# Fitting a minibinder to the loops of a halocyanin domain

How does a small protein grip a surface made mostly of loops, where acidic and polar side chains lie beside an aromatic ring and a proline? Polar groups need partners to replace the water they lose, while nonpolar ones need a close fit. Our target, a halocyanin domain-containing protein from Natronoarchaeaceae, poses both problems at once.

Target sequence: MTHDNTLDRRRFLVATAGTAASATLLAGCSASGDEGDESGNGGGDGDGGDGGSGAPDAVADFLGDANNYDGVVDETGADEVTVAVGPGGNNSFDPAAVRVDAGTTVVWEWDSPNHNVVAENVPTDWSGHEDFENGGFTYEHTFEEAGEYLYVCTPHKSVGMKGAIIVE

Starting binder, 66 residues: KKTYYFVFVDKNDPTREVEAELKDDGTYVVEDEDENIDLRFKDFDEMSNILYKKYGFKPKSVKRDV

Co-folded model of the target and the binder:
């Protein structure tokens, strides 16, 4: 059963040549998310800028184009915090940004398929979880070192699937 | 500098893999002579859907080239 690896090769080539044209039509949509909007939250700057719960500049810059970023959720004092991966089939981490104490365990729970959690800019050697997983999967990591941990879902970074853990 | 390679595996034979390279211009390129695949996409989910439905490959992981 697993040895049918050579059938349909030529058929697939013909079919995919016709389909390739539609794939190029999607290029415009994903490009806009990345050109971002580095100043997309400019309206927020008008309030004087000293909210104690405000995101560090690096977090705010990184999450400026994130799908569901609406400030940092403060979970300091918790032993464990859950981040949903792809809730409702959306390309998002929920919450997008979380503040925790050093020693807190973060649990990512997958709600939809084809997501991962990959470190992009972190103060340690934490790399995340590079495998793609389906709903019901969980991955956890305990953050011992203070700092800002910026991460993405690599297939969905360009459409705003980004997150941050702020460890104090 | 860093290039992402997305690894897809045959749903019926985990020893068969193909890779999609994410180019700097945001294009995913899938080239595999053994599978007779030479495709380009701008959207990961569209690529994943086509690789699954037409070729029987499902997403597995990402690799980085340093």

Nothing here is measured in a laboratory: every structure and every outcome comes from computation. Each design is made from the baseline, the best design so far, and compared with it. Residues belong to the binder unless marked as the target's.

## Strand 5, the helix and their surroundings

D45 hydrogen-bonds to target H156, Y55 has no steady contact, S61 rests against target D131, and V62 pairs its backbone with target E130. What does D45E/Y55L/S61N/V62P do? Predicted binding is far weaker, and no reliable bound arrangement emerges. Proline lacks a backbone NH and may spoil the pairing, though any of the four substitutions could contribute.

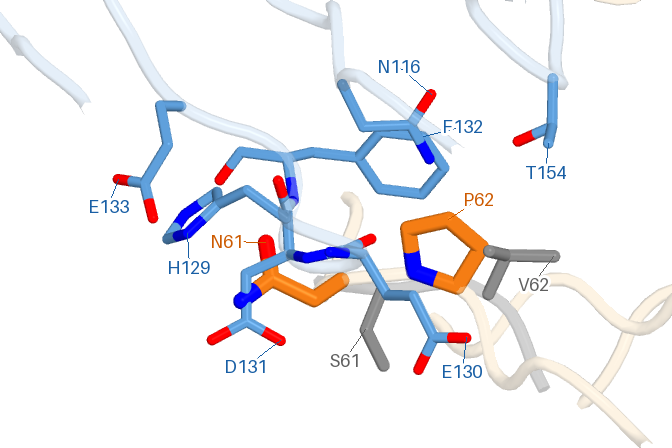
V62P and S61N near target E130, D131 and F132, with old side chains gray, new ones orange and target residues blue. Throughout, dashed lines are the polar contacts of just the one model drawn; the text counts only contacts that most of the models share.

I50, in the helix, makes no lasting contact with the target. Does I50E matter? Predicted binding stays about level, and the baseline stands. The binder shifts, but the glutamate finds no steady partner either.

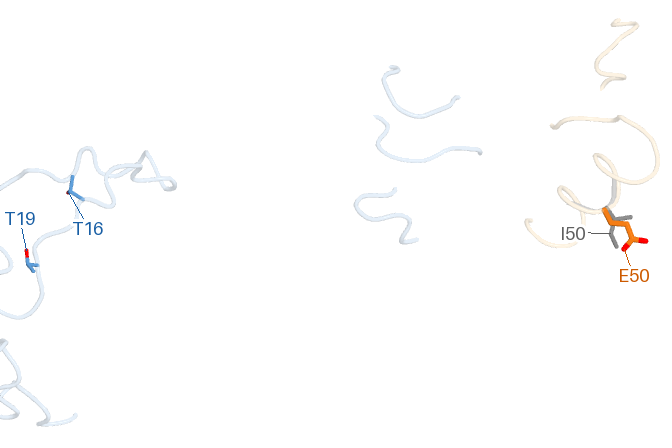
I50E with target T16 and T19.

What about D34N, which removes a charge from a loop residue that lies clear of the target? Predicted binding is essentially unchanged. Despite a shift in pose, the asparagine also stays clear, and it is not kept.

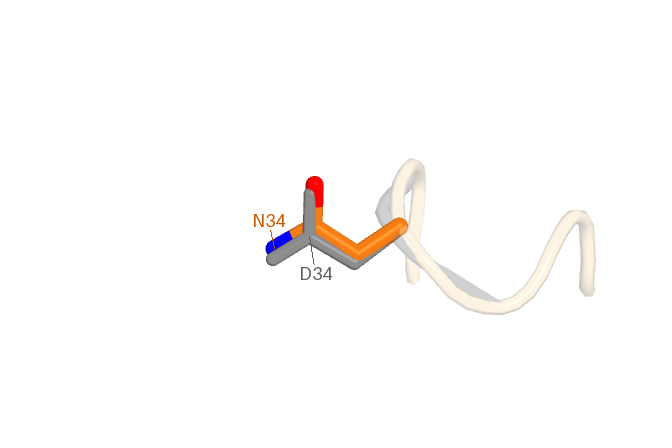
D34N, with no target residue near enough to draw.

N36 has no regular partner on the target, while V62, besides its backbone pairing, leans on target E130 and T154. How does N36L/V62Q fare? It is predicted to diminish binding, and the placement becomes uncertain. Glutamine can still pair its backbone, so perhaps valine's compact, strand-favoring side chain matters, although N36L may share the blame.

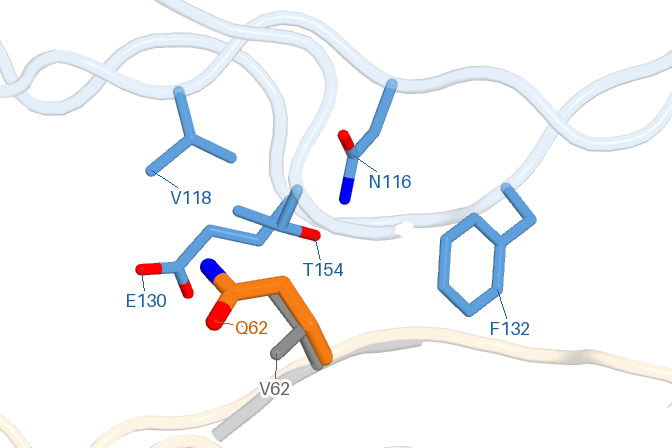
V62Q among target V118, E130, F132 and T154.

## The rim of the sheet

T15 is away from the interface, Y28 grazes target P155, and S61 lies against target D131. What follows from T15S/Y28F/S61R? Predicted binding is stronger, and this becomes the baseline. F28 and R61 keep much the same contacts, but the binder shifts and K60 gains a salt bridge to target D131. Extra positive charge may suit this acidic loop, though no substitution is tested alone.

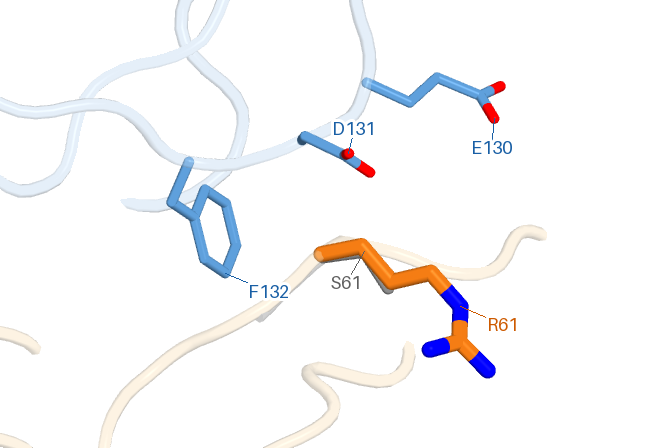
S61R beside target E130, D131 and F132.

Neither G26 in strand 3 nor Y52 in the helix holds on to the target. Where does G26L/Y52L take us? It is predicted to boost binding, and both substitutions are carried forward. L26 now reaches target S158, while L52 remains out of contact. A side chain where glycine had none plausibly widens the interface, but an indirect effect of Y52L is also possible.

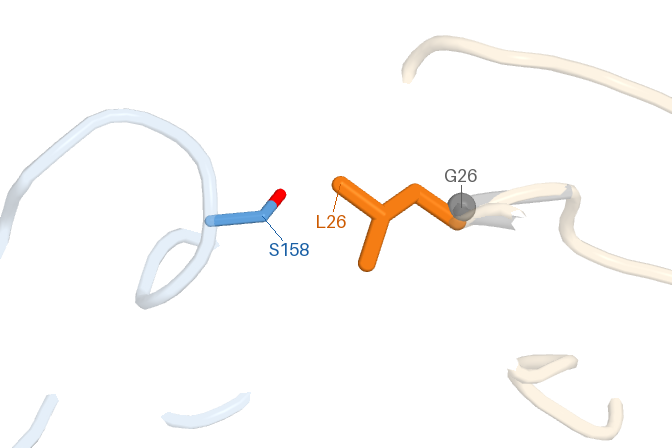
G26L next to target S158.

## Strand 1 and its neighbors

Y4 hydrogen-bonds to target E120 and lies on target T154, while L26 meets target S158. What happens with Y4R/L26F? Predicted binding falls sharply, with no dependable pose. Arginine might seem a natural partner for glutamate, but it may be a poor stand-in for a flat ring against threonine. The bulkier F26 could also be responsible.

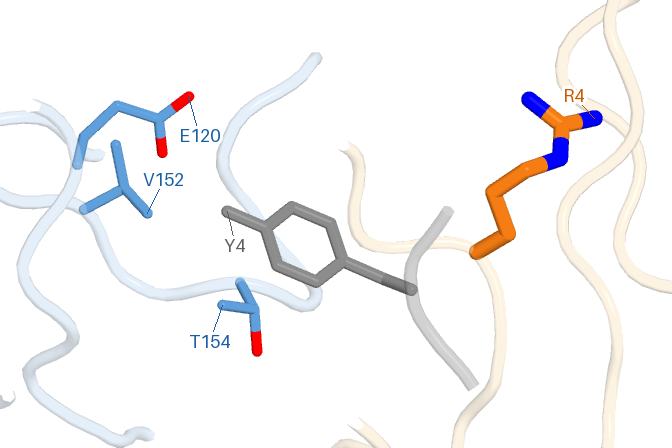
Y4R near target E120, V152 and T154.

F44 extends from the helix onto target N114, F132 and P155. Suppose it changes together with Y4, the partner of target E120 and T154, in Y4S/F44M? Again predicted binding is much weaker, and the binder has no well-defined position. Losing both rings probably strips away too much fitted surface, though their shares cannot be separated.

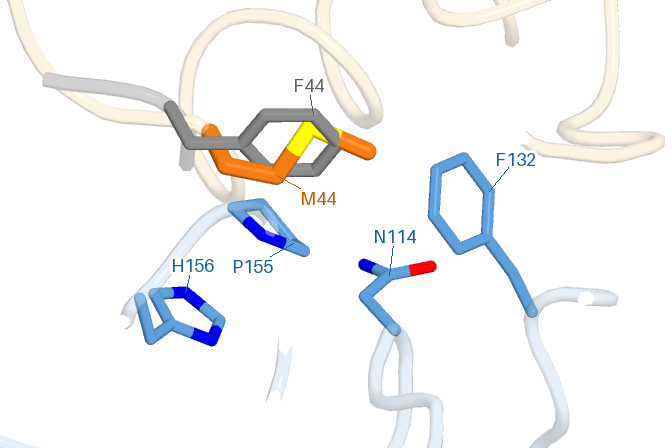
F44M facing target N114, F132, P155 and H156.

Besides Y4 at target E120 and T154, consider F6 on target F132, T154 and P155, F28 just reaching P155, and K60 bridging to target D131. What comes of Y4H/F6L/F28Y/K60Q? The set is predicted to diminish binding. H4 loses the hydrogen bond, L6 loses target P155, and Q60 loses the salt bridge. Y28 gains hydrogen bonds to target S158 and the P155 backbone, but these apparently cannot offset the rest as the pose shifts.

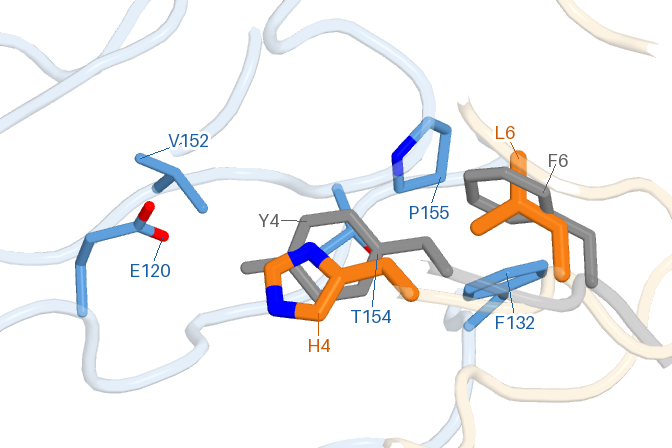
F6L and Y4H near target E120, F132, T154 and P155.

## The sheet and the acidic loop

K60 has both its salt bridge to target D131 and a backbone pairing with target F132. What does K60Y alone do? Predicted binding is stronger, making this the new baseline. Y60 only brushes those residues, so its own contacts do not explain the gain. The binder resettles: Y4 trades target E120 for E130, L26 adds target K157, and F28 sits more fully on target P155, while F44 and D45 give up some contact. The benefit may lie in this overall fit.

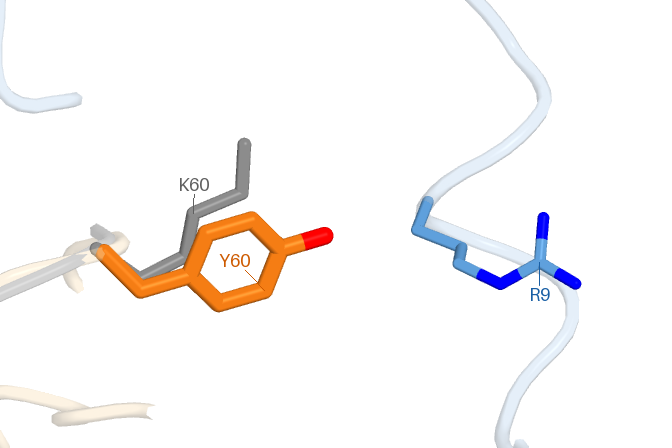
K60Y with target R9.

Y4 now bonds to target E130, F6 covers target F132, T154 and P155, F28 rests on P155, and R61 skims target D131 and F132. How does Y4V/F6L/F28L/R61E compare? It is predicted to diminish binding greatly, leaving no trustworthy pose. Smaller aliphatic groups replace three rings, and a negative charge arrives beside an acidic loop; either could be costly.

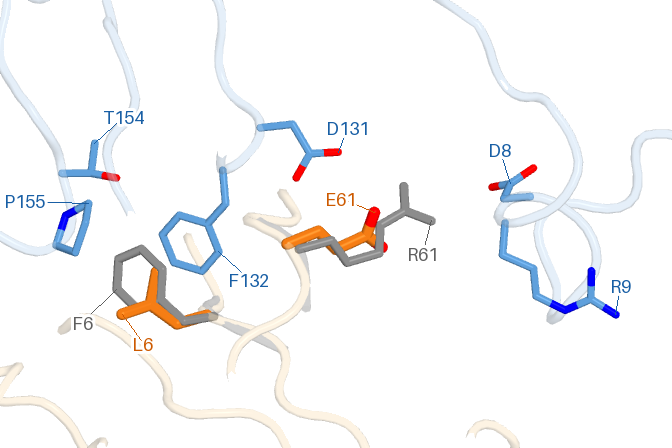
F6L and R61E near target D131, F132, T154 and P155.

V7 adjoins F6 but has no stable target contact. Does the extra carbon of V7I count? Predicted binding hardly moves, and valine stays. The pose shifts, yet I7 also misses the target, probably because neighboring side chains in a strand point opposite ways.

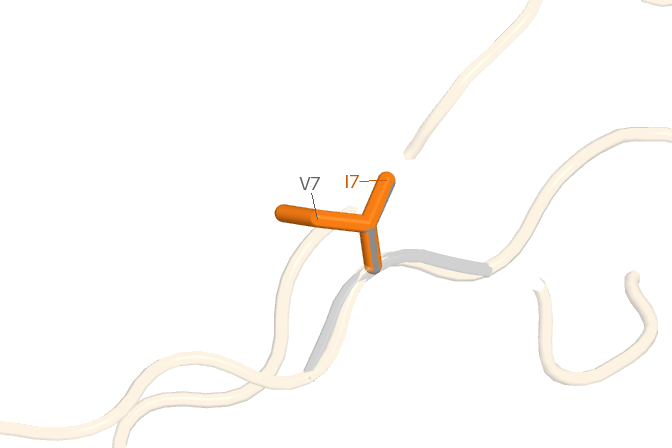
V7I, with no target residue within drawing range.

F28 lies on target P155, R61 lightly touches target D131 and F132, and R64 forms a salt bridge with target E130. What is the effect of F28Y/R61H/R64M? Predicted binding is far weaker, and the binder adopts a different pose. Y28 again hydrogen-bonds to target S158 and the P155 backbone, H61 grazes target F132, and M64 lies against target V118 and E130. The new bonds may belong to a poorer overall fit, but no single cause is isolated.

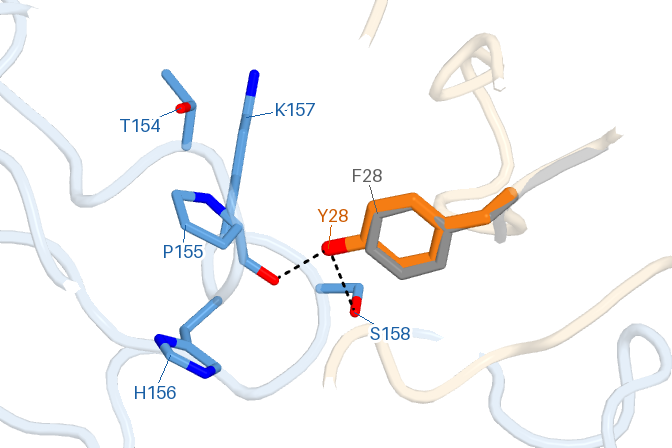
F28Y beside target P155, H156, K157 and S158.

L26 contacts target K157 and S158, F28 meets target P155, Y60 brushes target D131 and F132, and R64 pairs with target E130. What if three starting residues return alongside a new one, in L26G/F28Y/Y60K/R64F? A large drop in binding is predicted. K60 recovers its salt bridge and backbone pairing, and F64 finds target V118. However, G26 loses contact, Y28 hardly reaches P155, and Y4 lets go of E130. Undoing parts of earlier gains likely contributes, and F64 may too.

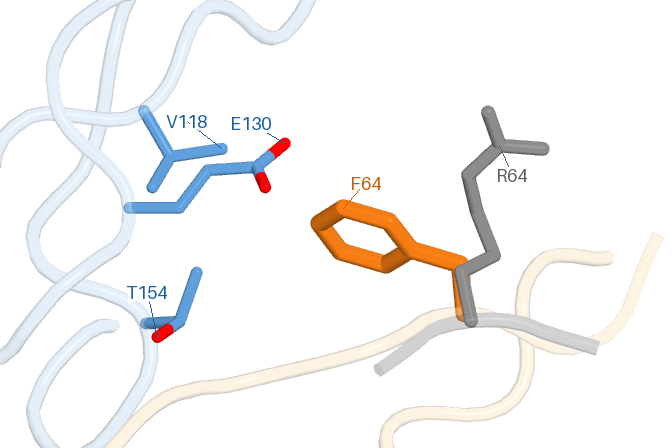
R64F near target V118, E130 and T154.

K54, K63 and V66 have no steady target partners, whereas R64 still bridges to target E130. What does K54R/K63R/R64I/V66Q bring? It is predicted to boost binding and becomes the baseline. Of the new residues only I64 touches the target, lying against E130, and after a shift K2 takes over the salt bridge. Position 64 evidently need not supply the charge. Isoleucine may suit the strand better than methionine or phenylalanine, but each comes with different companions.

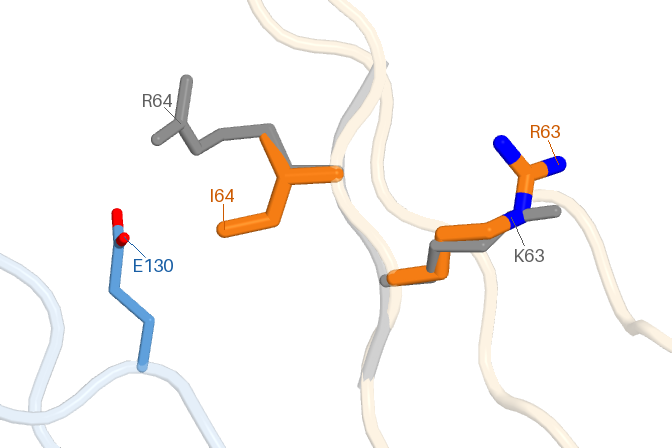
R64I and K63R near target E130.

## The helix face and the surrounding rings

F44 now contacts target N114, F132, P155 and H156. Can F44I do the same job? Predicted binding is much weaker, and no convincing complex forms. This lone substitution shows that hydrophobicity is not enough. Together with the earlier methionine design, it suggests that the patch needs a broad, flat ring.

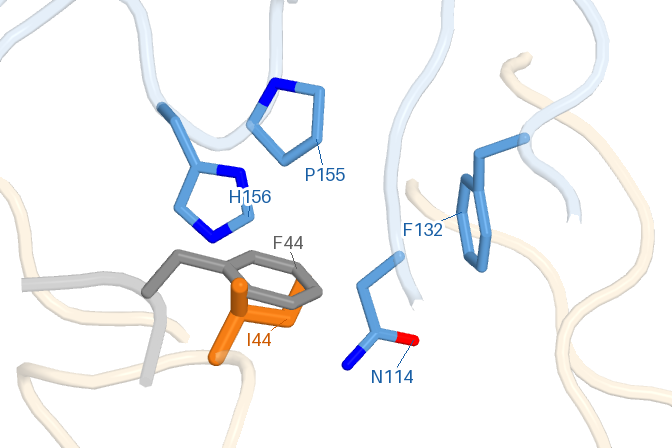
F44I facing target N114, F132, P155 and H156.

Next door, D45 hydrogen-bonds to target N91 and H156. What about D45V? It is predicted to diminish binding severely, with the pose left unresolved. Valine's side chain cannot make those bonds. Since the design carrying glutamate also fares badly, both aspartate's polarity and its short reach may matter.

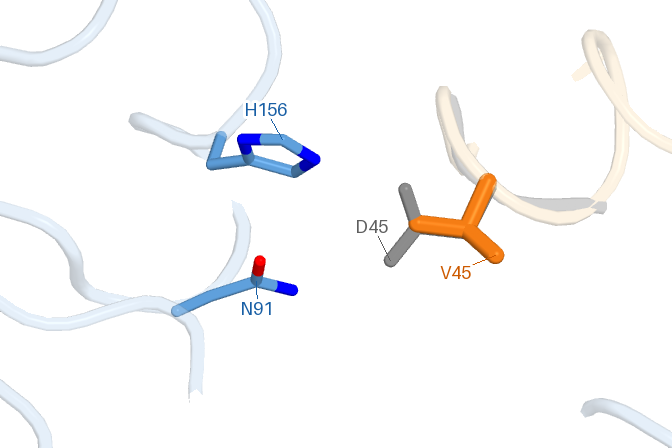
D45V beside target N91 and H156.

Y4 lies on target V118 and T154 while bonding to target E130, F28 rests on target P155, and F41 and E46 lack steady contacts. How does Y4V/F28N/F41V/E46L turn out? Predicted binding is far weaker. The binder sits differently, and none of the new residues holds the target. Losing the interface rings is a likely cause, though F41V might also disturb the fold.

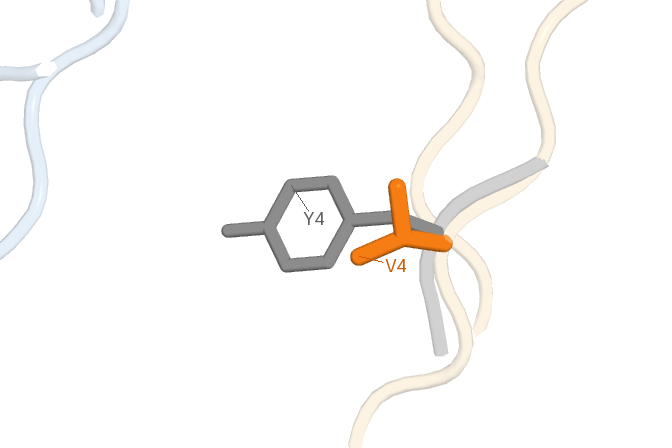
Y4V, with no target residue close enough to show.

## What this target wants

The best design carries T15S/G26L/Y28F/Y52L/K54R/K60Y/S61R/K63R/R64I/V66Q. Its interface is modelled with confidence, and its predicted binding is far stronger than at the start.

Final binder: KKTYYFVFVDKNDPSREVEAELKDDLTFVVEDEDENIDLRFKDFDEMSNILLKRYGFKPYRVRIDQ

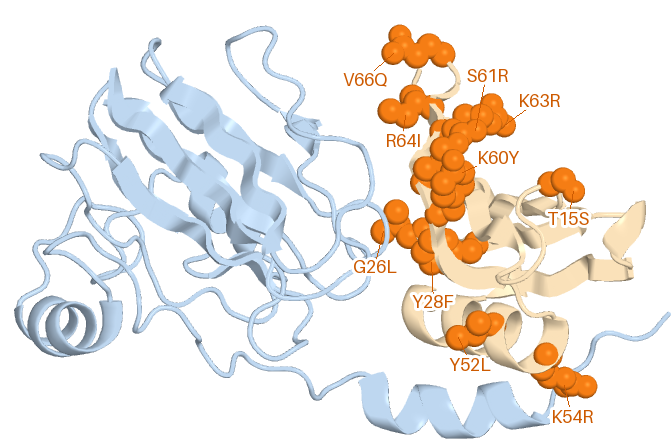
The whole final complex, with the target pale blue, the binder pale orange and side chains that differ from the start as orange spheres.

The predictions favor an aromatic center, with F6 and F44 covering target F132 and P155, and Y4 lying on target V118 and T154 while bonding to E130. Beside it, they favor a short polar side chain, D45, for target N91 and H156. The evidence is clearest for F44 and D45, each changed alone. At the rim, they favor nonpolar L26 and F28 against target P155, K157 and S158.

Along strand 5, P59 meets target N114 and F132, V62 offers a backbone hydrogen bond to target D131, and I64 lies against target E130, whose charge is met by K2. Tyrosine is preferred over lysine at position 60, even at the cost of a salt bridge.

The predictions argue against replacing the central rings or making position 45 nonpolar and, less directly, against proline or glutamine at 62, glutamate at 61 and a return to tyrosine at 28. On this surface, they favor a good overall fit above any added hydrogen bond or salt bridge.